Biochemist: The target is a bacterial type II toxin-antitoxin system toxin of the RelE/ParE family.

Target sequence: MQIQFITPASQEFLAAIDFYEAQAPGLGEEFIFDVEGSLKLLADFPNLGSRGPAGTRRIHLHRFPYSLVYRFETDLLWIIAVEHQRRRPGFWMDRV

Starting minibinder: MLTKEEIAEILEILVRAGKGSSAEEVEKLIELLYKILMEVEKNPNPEDAAELIFEFYRARLRIKRILRRKQ

Computed backbone of the complex, before any changes:
């Protein structure tokens, strides 16, 4: 299973890591671990996330108020957004 | 195109170098890591891209902690 972040999603991931690490030492690494664990789960169960528009799906992180918006095609998992739950729903729609 | 092994070696070297570098040099290392990450995301090796991406995020975080201690 190949996993790739589109550039806006990669930027969102970096921003979230920095945000949490600034709150407490080590918390950024816990955020990375949560995202990594969620993606390992999706590698085994790519249809686990809730269906959304444009063939996307969405899964909540275990410990943090974020969701991963993704699209699965063949052996490729595209990460479209690393979405904080307070953001406007569908803010990422122009990416698809 | 860099291989997975070459990228992993570069990341390890950058983290190690950050420990012995000035704050100014560490800031340059963080900028270099970001440029490498953007290149990996454009043209990843399909077999190992996910593992490399997370190693980049971890390496960047470790280097940023080193920078904080020097400031």
């Amino acid at each position: 299973m190949q996993i790739q972040f589109i550039t806006p999603a990669s930027q969102e991931f970096l921003a979230a890591i920095d945000f949490y690490e600034a709150q407490a030492p080590g918390l950024g690494e816990e955020f990375i671990f949560d995202v990594e664990g969620s993606l390992k789960l999706l590698a085994d169960f790519p249809n686990l996330g809730s269906r959304g528009p444009a063939g996307t799906r969405r899964i909540h992180l275990h410990r943090f108020p974020y969701s991963l918006v993704y699209r699965f095609e063949t052996d490729l998992l595209w990460i479209i957004a690393v979405e904080h739950q307070r953001r406007r729903p569908g803010f990422w729609m122009d990416r698809v | 195109m860099l291989t997975k092994e070459e990228i992993a070696e570069i990341l390890e070297i950058l983290v190690r170098a950050g420990k012995g570098s000035s704050a100014e040099e560490v800031e340059k290392l963080i900028e270099l890591l970001y440029k490498i990450l953007m290149e990996v995301e454009k043209n990843p090796n399909p077999e190992d891209a996910a593992e490399l991406i997370f190693e980049f995020y971890r390496a960047r975080l470790r280097i940023k902690r080193i920078l904080r201690r020097k400031q």

How does this design sit?

Structural biologist: Structures and binding changes alike come from computed predictions, not measurements. The binder's third helix lies along the target's helices, with Phe54, Tyr57 and Leu61 against largely hydrophobic surface, while Arg58, Arg60, Lys64 and Arg65 pair with target acids. Its second helix reaches target Ser10 and Leu14, and the connecting loop meets the target's N-terminal strand. This is our baseline until a step improves on it.

Biochemist: What does F54Q do to the binder?

Structural biologist: Phe54 rests against target Phe13, Val35, Glu36 and Leu39. With glutamine, the design is predicted to bind more weakly. No reliable pose emerges, perhaps because a polar amide suits this greasy patch poorly.

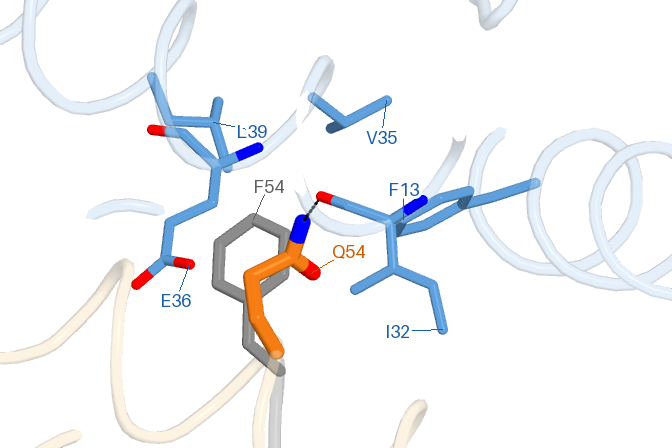
F54Q is shown with target Phe13, Val35, Glu36 and Leu39, the old side chain in gray, the new in orange and target residues in blue. The close-ups each come from a single predicted structure, whose polar contacts are dashed; only those that persist from model to model count as bonds in the text.

Biochemist: And D48N/L61Y?

Structural biologist: Asp48 has no lasting target contact, while Leu61 touches target Ile17, Glu21, Gly28 and Glu29. The pair is predicted to boost binding and becomes the baseline. Asn48 stays off the target, and Tyr61 trades Ile17 for Ile32 and hydrogen-bonds to Glu21. A ring with a polar tip plausibly fits this mixed surface, though neither substitution is isolated.

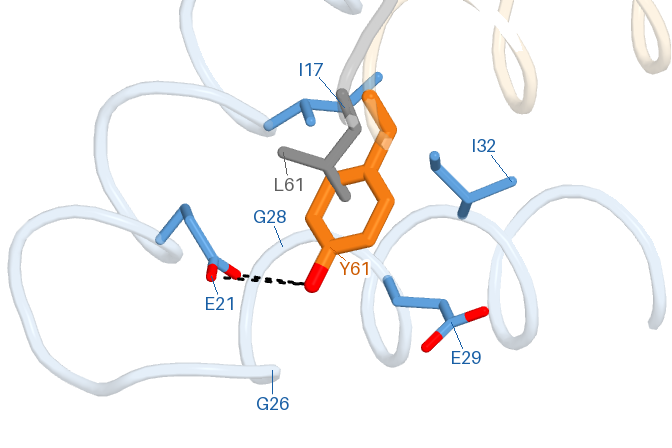
L61Y is shown with target Ile17, Glu21, Gly28, Glu29 and Ile32.

Biochemist: What about L37Y/E41L/A49G/Y57A?

Structural biologist: In the second helix, Leu37 grazes target Ser10 and Leu14, and Glu41 hydrogen-bonds to Gln4 and Ser10. In the third, Ala49 brushes target Ile3, and Tyr57 bonds to Ser10 and lies against Phe13 and Leu14. The predicted effect is positive, so all four are kept. Tyr37 now bonds to target Ser10, Ala57 retains Phe13, and Leu41 and Gly49 make only light contact. Binder Ala50 gains a backbone-to-backbone hydrogen bond with target Ile3. Less bulk may let the helix settle closer, but credit belongs to the set.

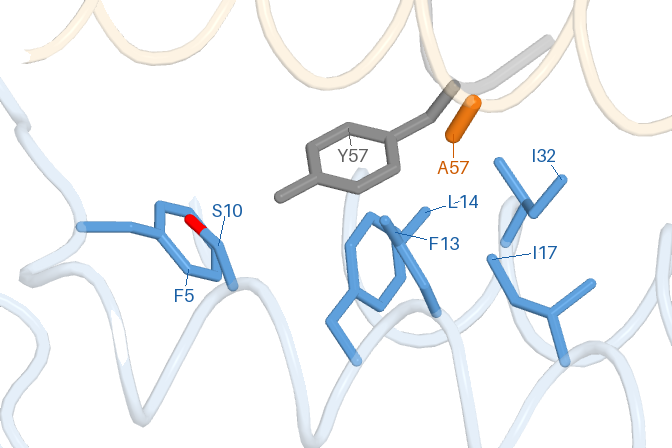
Y57A is shown with target Ser10, Phe13, Leu14 and Ile32.

Biochemist: How does P44S fare?

Structural biologist: Pro44, in the loop, leans on target Gln4. The serine version is predicted to bind more tightly and is carried forward. Ser44 has no steady partner, but binder Pro46 gains a backbone hydrogen bond to target Gln4, while the second helix gives up some contacts. A more flexible loop may meet the strand more comfortably.

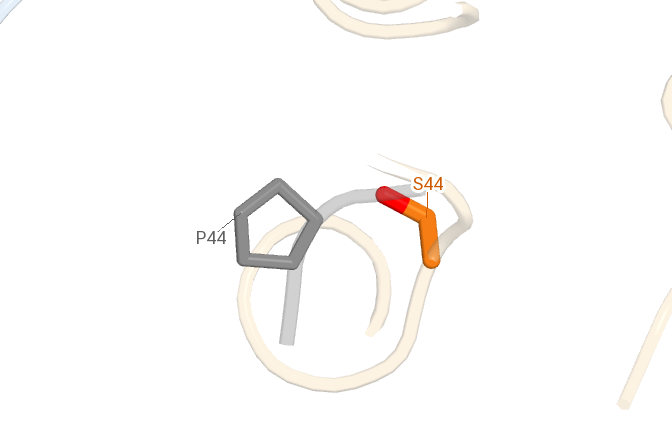
P44S is shown with the old binder laid onto the new pose and no target residue near enough to draw.

Biochemist: What happens with G20K/E39L/E55A?

Structural biologist: These lie one in each helix, and none has a consistent target contact. Together they are predicted to be beneficial, giving a new baseline. The replacements also stay clear, although binder Tyr34 picks up target Gln11. Contacts hardly explain this; better helix formation or less negative charge near an acidic target face might contribute.

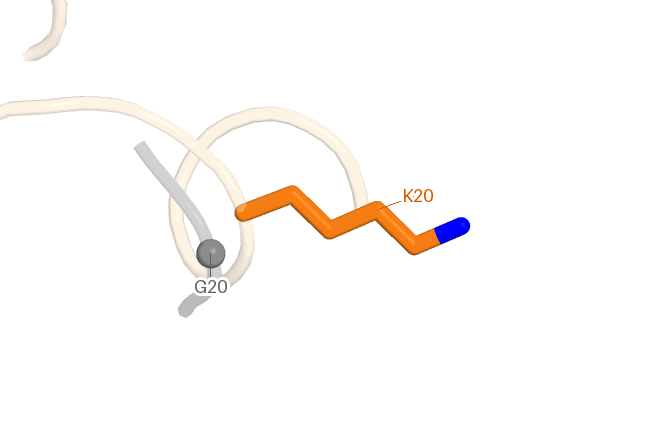
G20K is shown with no target residue close enough to draw.

Biochemist: And E47P?

Structural biologist: Glu47, in the loop, just brushes target Gln2. Proline is predicted to diminish binding, so glutamate stays. Pro47 brushes the same residue, while binder Tyr34 loses target Gln11. A second proline directly after Pro46 may constrain the loop unfavorably.

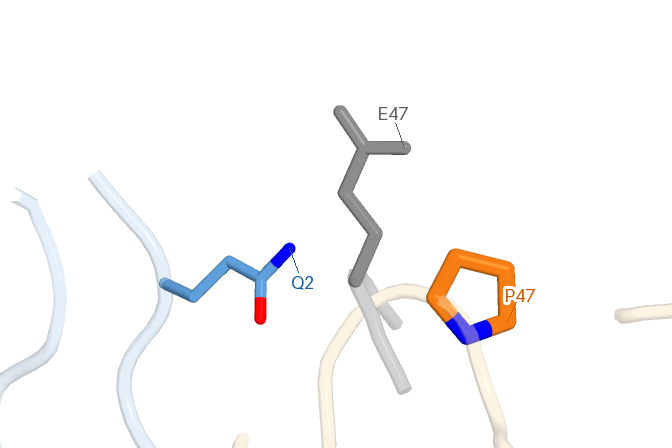
E47P is shown with target Gln2.

Biochemist: What does S44P do on this baseline?

Structural biologist: Ser44 makes no regular contact with the target. Restoring proline is predicted to be strongly deleterious, and the baseline holds. Pro44 only skims target Gln4, and despite some gains elsewhere, binder Tyr34 loses its hydrogen bond to target Ser10 and its contact with Gln11. The loop's shape seems to influence how the second helix sits.

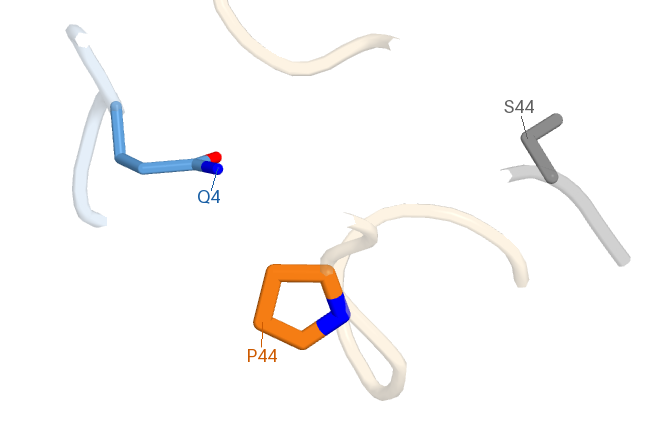
S44P is shown with target Gln4, the old binder laid onto the new pose.

Biochemist: How about M38F/R68N?

Structural biologist: Met38 lightly touches target Thr7, and Arg68, near the binder's C-terminus, forms a salt bridge with target Glu21. This variant is predicted to bind much worse and is dropped. Phe38 sits more fully against Thr7, but Asn68 loses hold of the target. The missing charge pair is a likely cost, though the phenylalanine could share the blame.

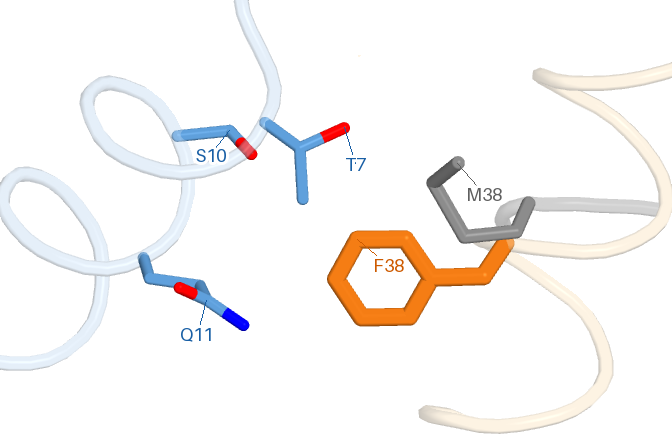
M38F is shown with target Thr7, Ser10 and Gln11.

Biochemist: What about R60G?

Structural biologist: Arg60 lies across target Leu14 and forms a salt bridge with Asp18. The predicted effect is strongly negative, so arginine stays. Glycine keeps neither contact and may also loosen the helix. Binder Phe56 loses target Leu14, and Tyr37 takes over the Ser10 hydrogen bond from Tyr34, suggesting a wider shift.

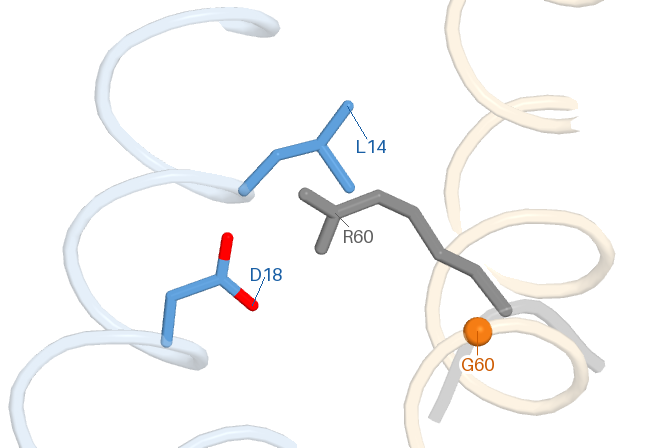
R60G is shown with target Leu14 and Asp18.

Biochemist: And R60L?

Structural biologist: This replaces the same arginine, with its contacts to target Leu14 and Asp18. The design is predicted to bind far more weakly, leaving the baseline unchanged. Leucine preserves the Leu14 contact and favors helices, yet the same rearrangement appears. Both replacements lack the salt bridge to Asp18, so the charge probably matters most.

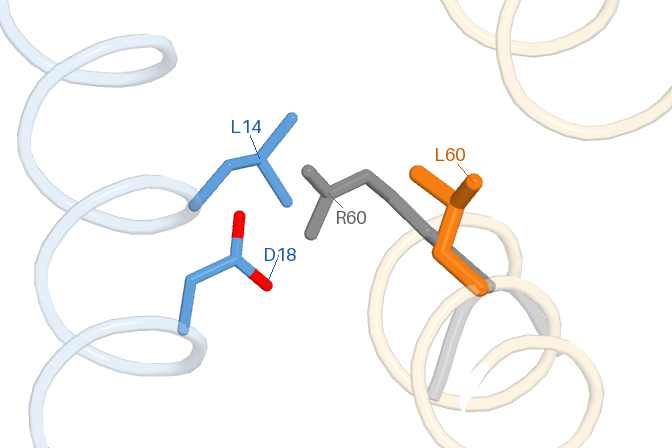
R60L is shown with target Leu14 and Asp18.

Biochemist: What comes of E47A/I53R/R58E/R68E?

Structural biologist: Glu47 grazes target Gln2, and Ile53 nestles against Phe5 and Phe13. Arg58 touches target Ile32 and pairs with Glu36, while Arg68 pairs with Glu21. The set is predicted to diminish binding sharply and is discarded. The complex cannot be placed with confidence. Putting a charge among aromatic rings and acids opposite acids could each hurt, but their effects cannot be separated.

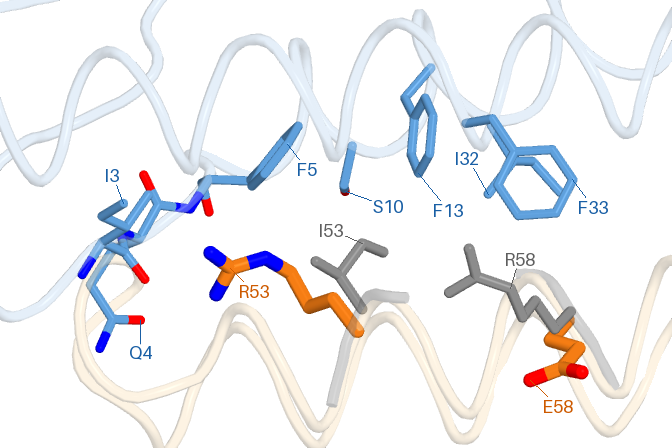
I53R and R58E are shown with target Phe5, Phe13 and Ile32, the variant laid onto the earlier design's pose.

Biochemist: What does Y34T/M38L do?

Structural biologist: Tyr34 covers target Thr7, Gln11 and Leu14 and hydrogen-bonds to Ser10, while Met38 skims Thr7. The pair is predicted to be highly deleterious, so neither is kept. Thr34 scarcely reaches target Leu14, Leu38 meets Gln11, and binder Pro46 loses its bond to target Gln4. Threonine is probably too short to replace the ring and its hydroxyl, although both substitutions may contribute.

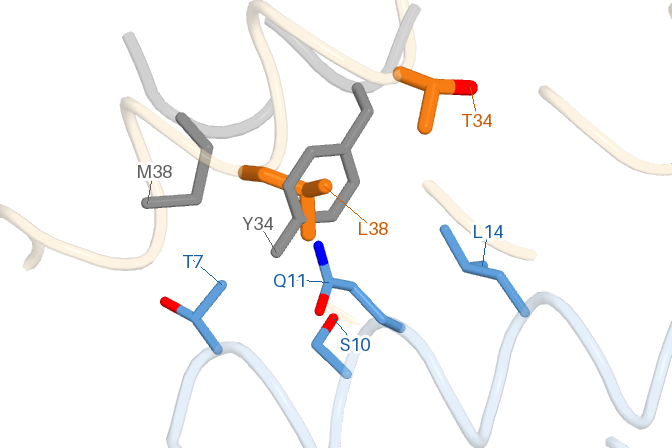
Y34T and M38L are shown with target Thr7, Ser10, Gln11 and Leu14.

Biochemist: And P46A?

Structural biologist: Pro46 makes the loop's backbone hydrogen bond to target Gln4. With alanine, the design is predicted to bind worse, and proline remains. The bond survives, and binder Met38 even gains contact with target Thr7, so contacts don't explain the result. Proline may help hold this part of the loop in shape.

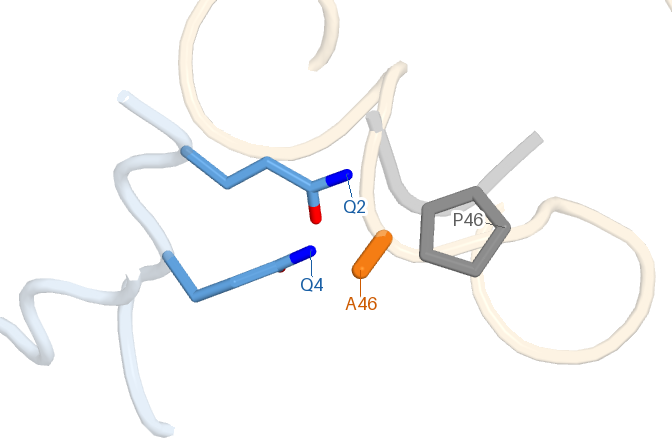
P46A is shown with target Gln2 and Gln4.

Biochemist: How does F54V turn out?

Structural biologist: Phe54 still lies against target Phe13, Val35, Glu36 and Leu39. Valine is predicted to boost binding and joins the baseline. It keeps only Glu36, but binder Ala57 and Tyr61 gain target Ile32, and Pro46 gains Gln2. A smaller side chain may let its neighbors seat better. Given the glutamine result, staying nonpolar seems to matter too.

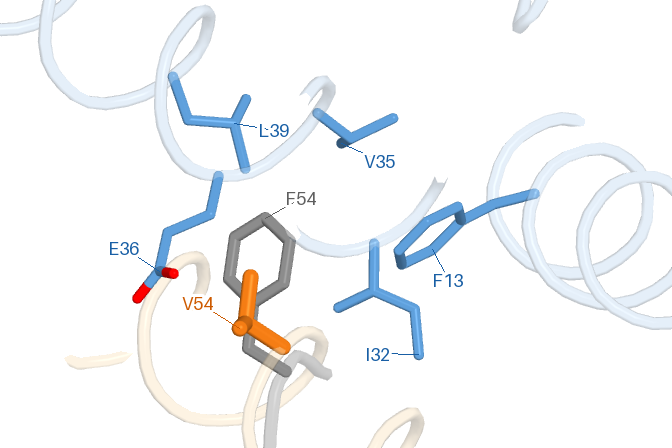
F54V is shown with target Phe13, Ile32, Val35, Glu36 and Leu39.

Biochemist: What about A50S/A57L/R58I?

Structural biologist: Ala50 touches target Ile3 and bonds to its backbone, Ala57 fits against Phe13 and Ile32, and Arg58 spans Ile32 and Phe33 while pairing with Glu36. This variant is predicted to bind much more weakly and is set aside. It yields no dependable pose. Crowding at binder position 57, polarity at 50 and the lost salt bridge are all possible causes.

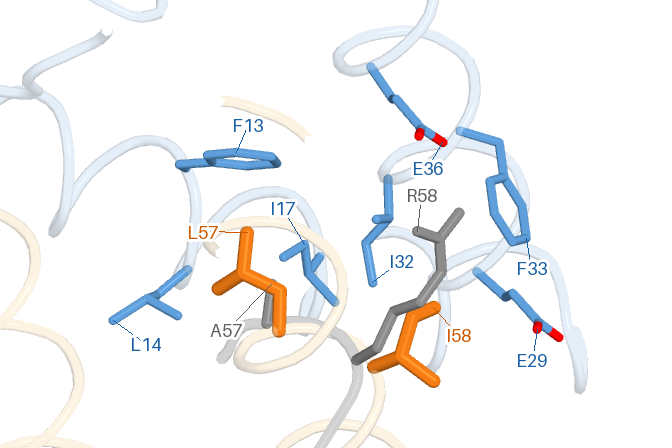
A57L and R58I are shown with target Phe13, Ile32, Phe33 and Glu36.

Biochemist: And Y61H?

Structural biologist: Tyr61 hydrogen-bonds to target Glu21 and lies over Gly28, Glu29 and Ile32. Histidine is predicted to be roughly neutral, so the baseline keeps tyrosine. His61 loses the hydrogen bond and swaps Ile32 for Ile17. Either polar ring apparently covers this surface, which suggests the bond is dispensable.

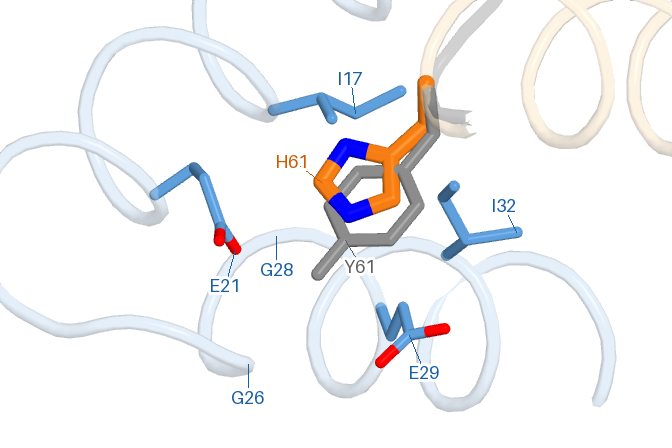
Y61H is shown with target Ile17, Glu21, Gly28, Glu29 and Ile32.

Biochemist: What does S44P do with Val54 present?

Structural biologist: Ser44 still has no stable target partner. The predicted effect is again strongly negative, and serine stays. Pro44 just reaches target Gln4, while binder Tyr34 loses target Thr7 and its Ser10 bond, and Phe56 loses Leu14. Binder Tyr37 moves onto Ser10 and Leu14, apparently without compensating. This supports the idea that proline here shifts the second helix.

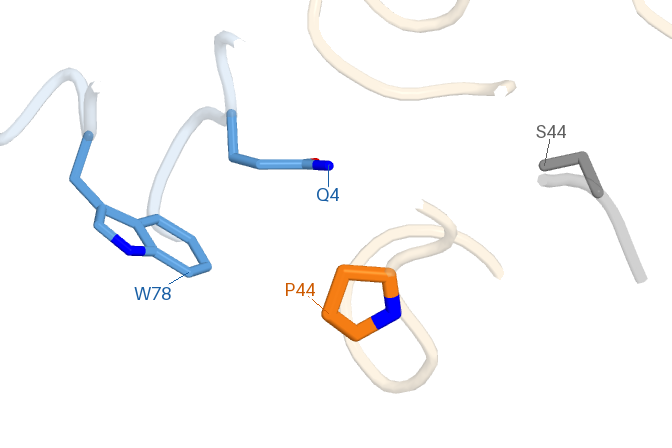
S44P is shown with target Gln4 and Trp78, the old binder laid onto the new pose.

Biochemist: Which design comes out best overall?

Structural biologist: The one carrying G20K/L37Y/E39L/E41L/P44S/D48N/A49G/F54V/E55A/Y57A/L61Y. It is predicted to bind far more tightly than the start, with a confidently modelled interface.

Final sequence: MLTKEEIAEILEILVRAGKKSSAEEVEKLIELLYKIYMLVLKNSNPENGAELIVAFARARYRIKRILRRKQ

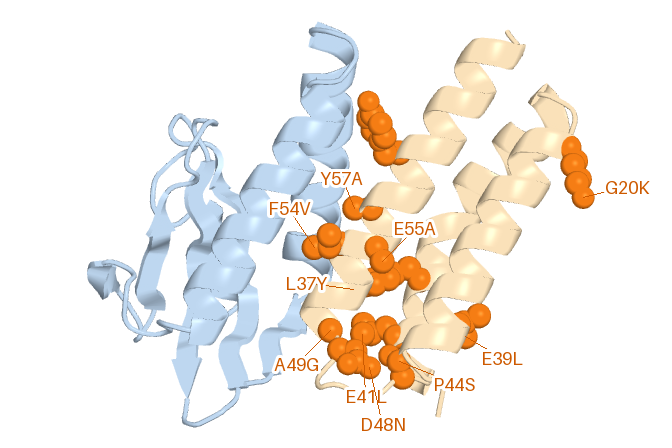
The final complex is shown with the target in pale blue, the binder in pale orange and side chains that differ from the start as orange spheres.

Biochemist: So what does this target want from a binder?

Structural biologist: The predictions favor a helix with a compact nonpolar face and positively charged edges. Binder Ile53, Val54 and Ala57 lie along the patch around target Phe5, Phe13 and Ile32, and Phe56 covers Leu14. At the edges, binder Arg60 and Lys64 pair with target Asp18, Arg58 with Glu36, and Arg68 with Glu21. The evidence is clearest for Arg60, since the other arginines change only in combinations.

They also favor a polar ring at binder position 61, tyrosine or histidine, and Tyr34 reaching target Thr7, Ser10 and Leu14. Binder Pro46 and Ala50 form backbone hydrogen bonds with the target's strand at Gln4 and Ile3, with serine preferred at binder position 44.

In the binder, the predictions argue against proline at 44 or 47, alanine at 46, glutamine at 54 and removing the charge at 60. Less certainly, they disfavor shortening Tyr34, enlarging Ala57, putting a charge at 53 and placing acids opposite the target's acids.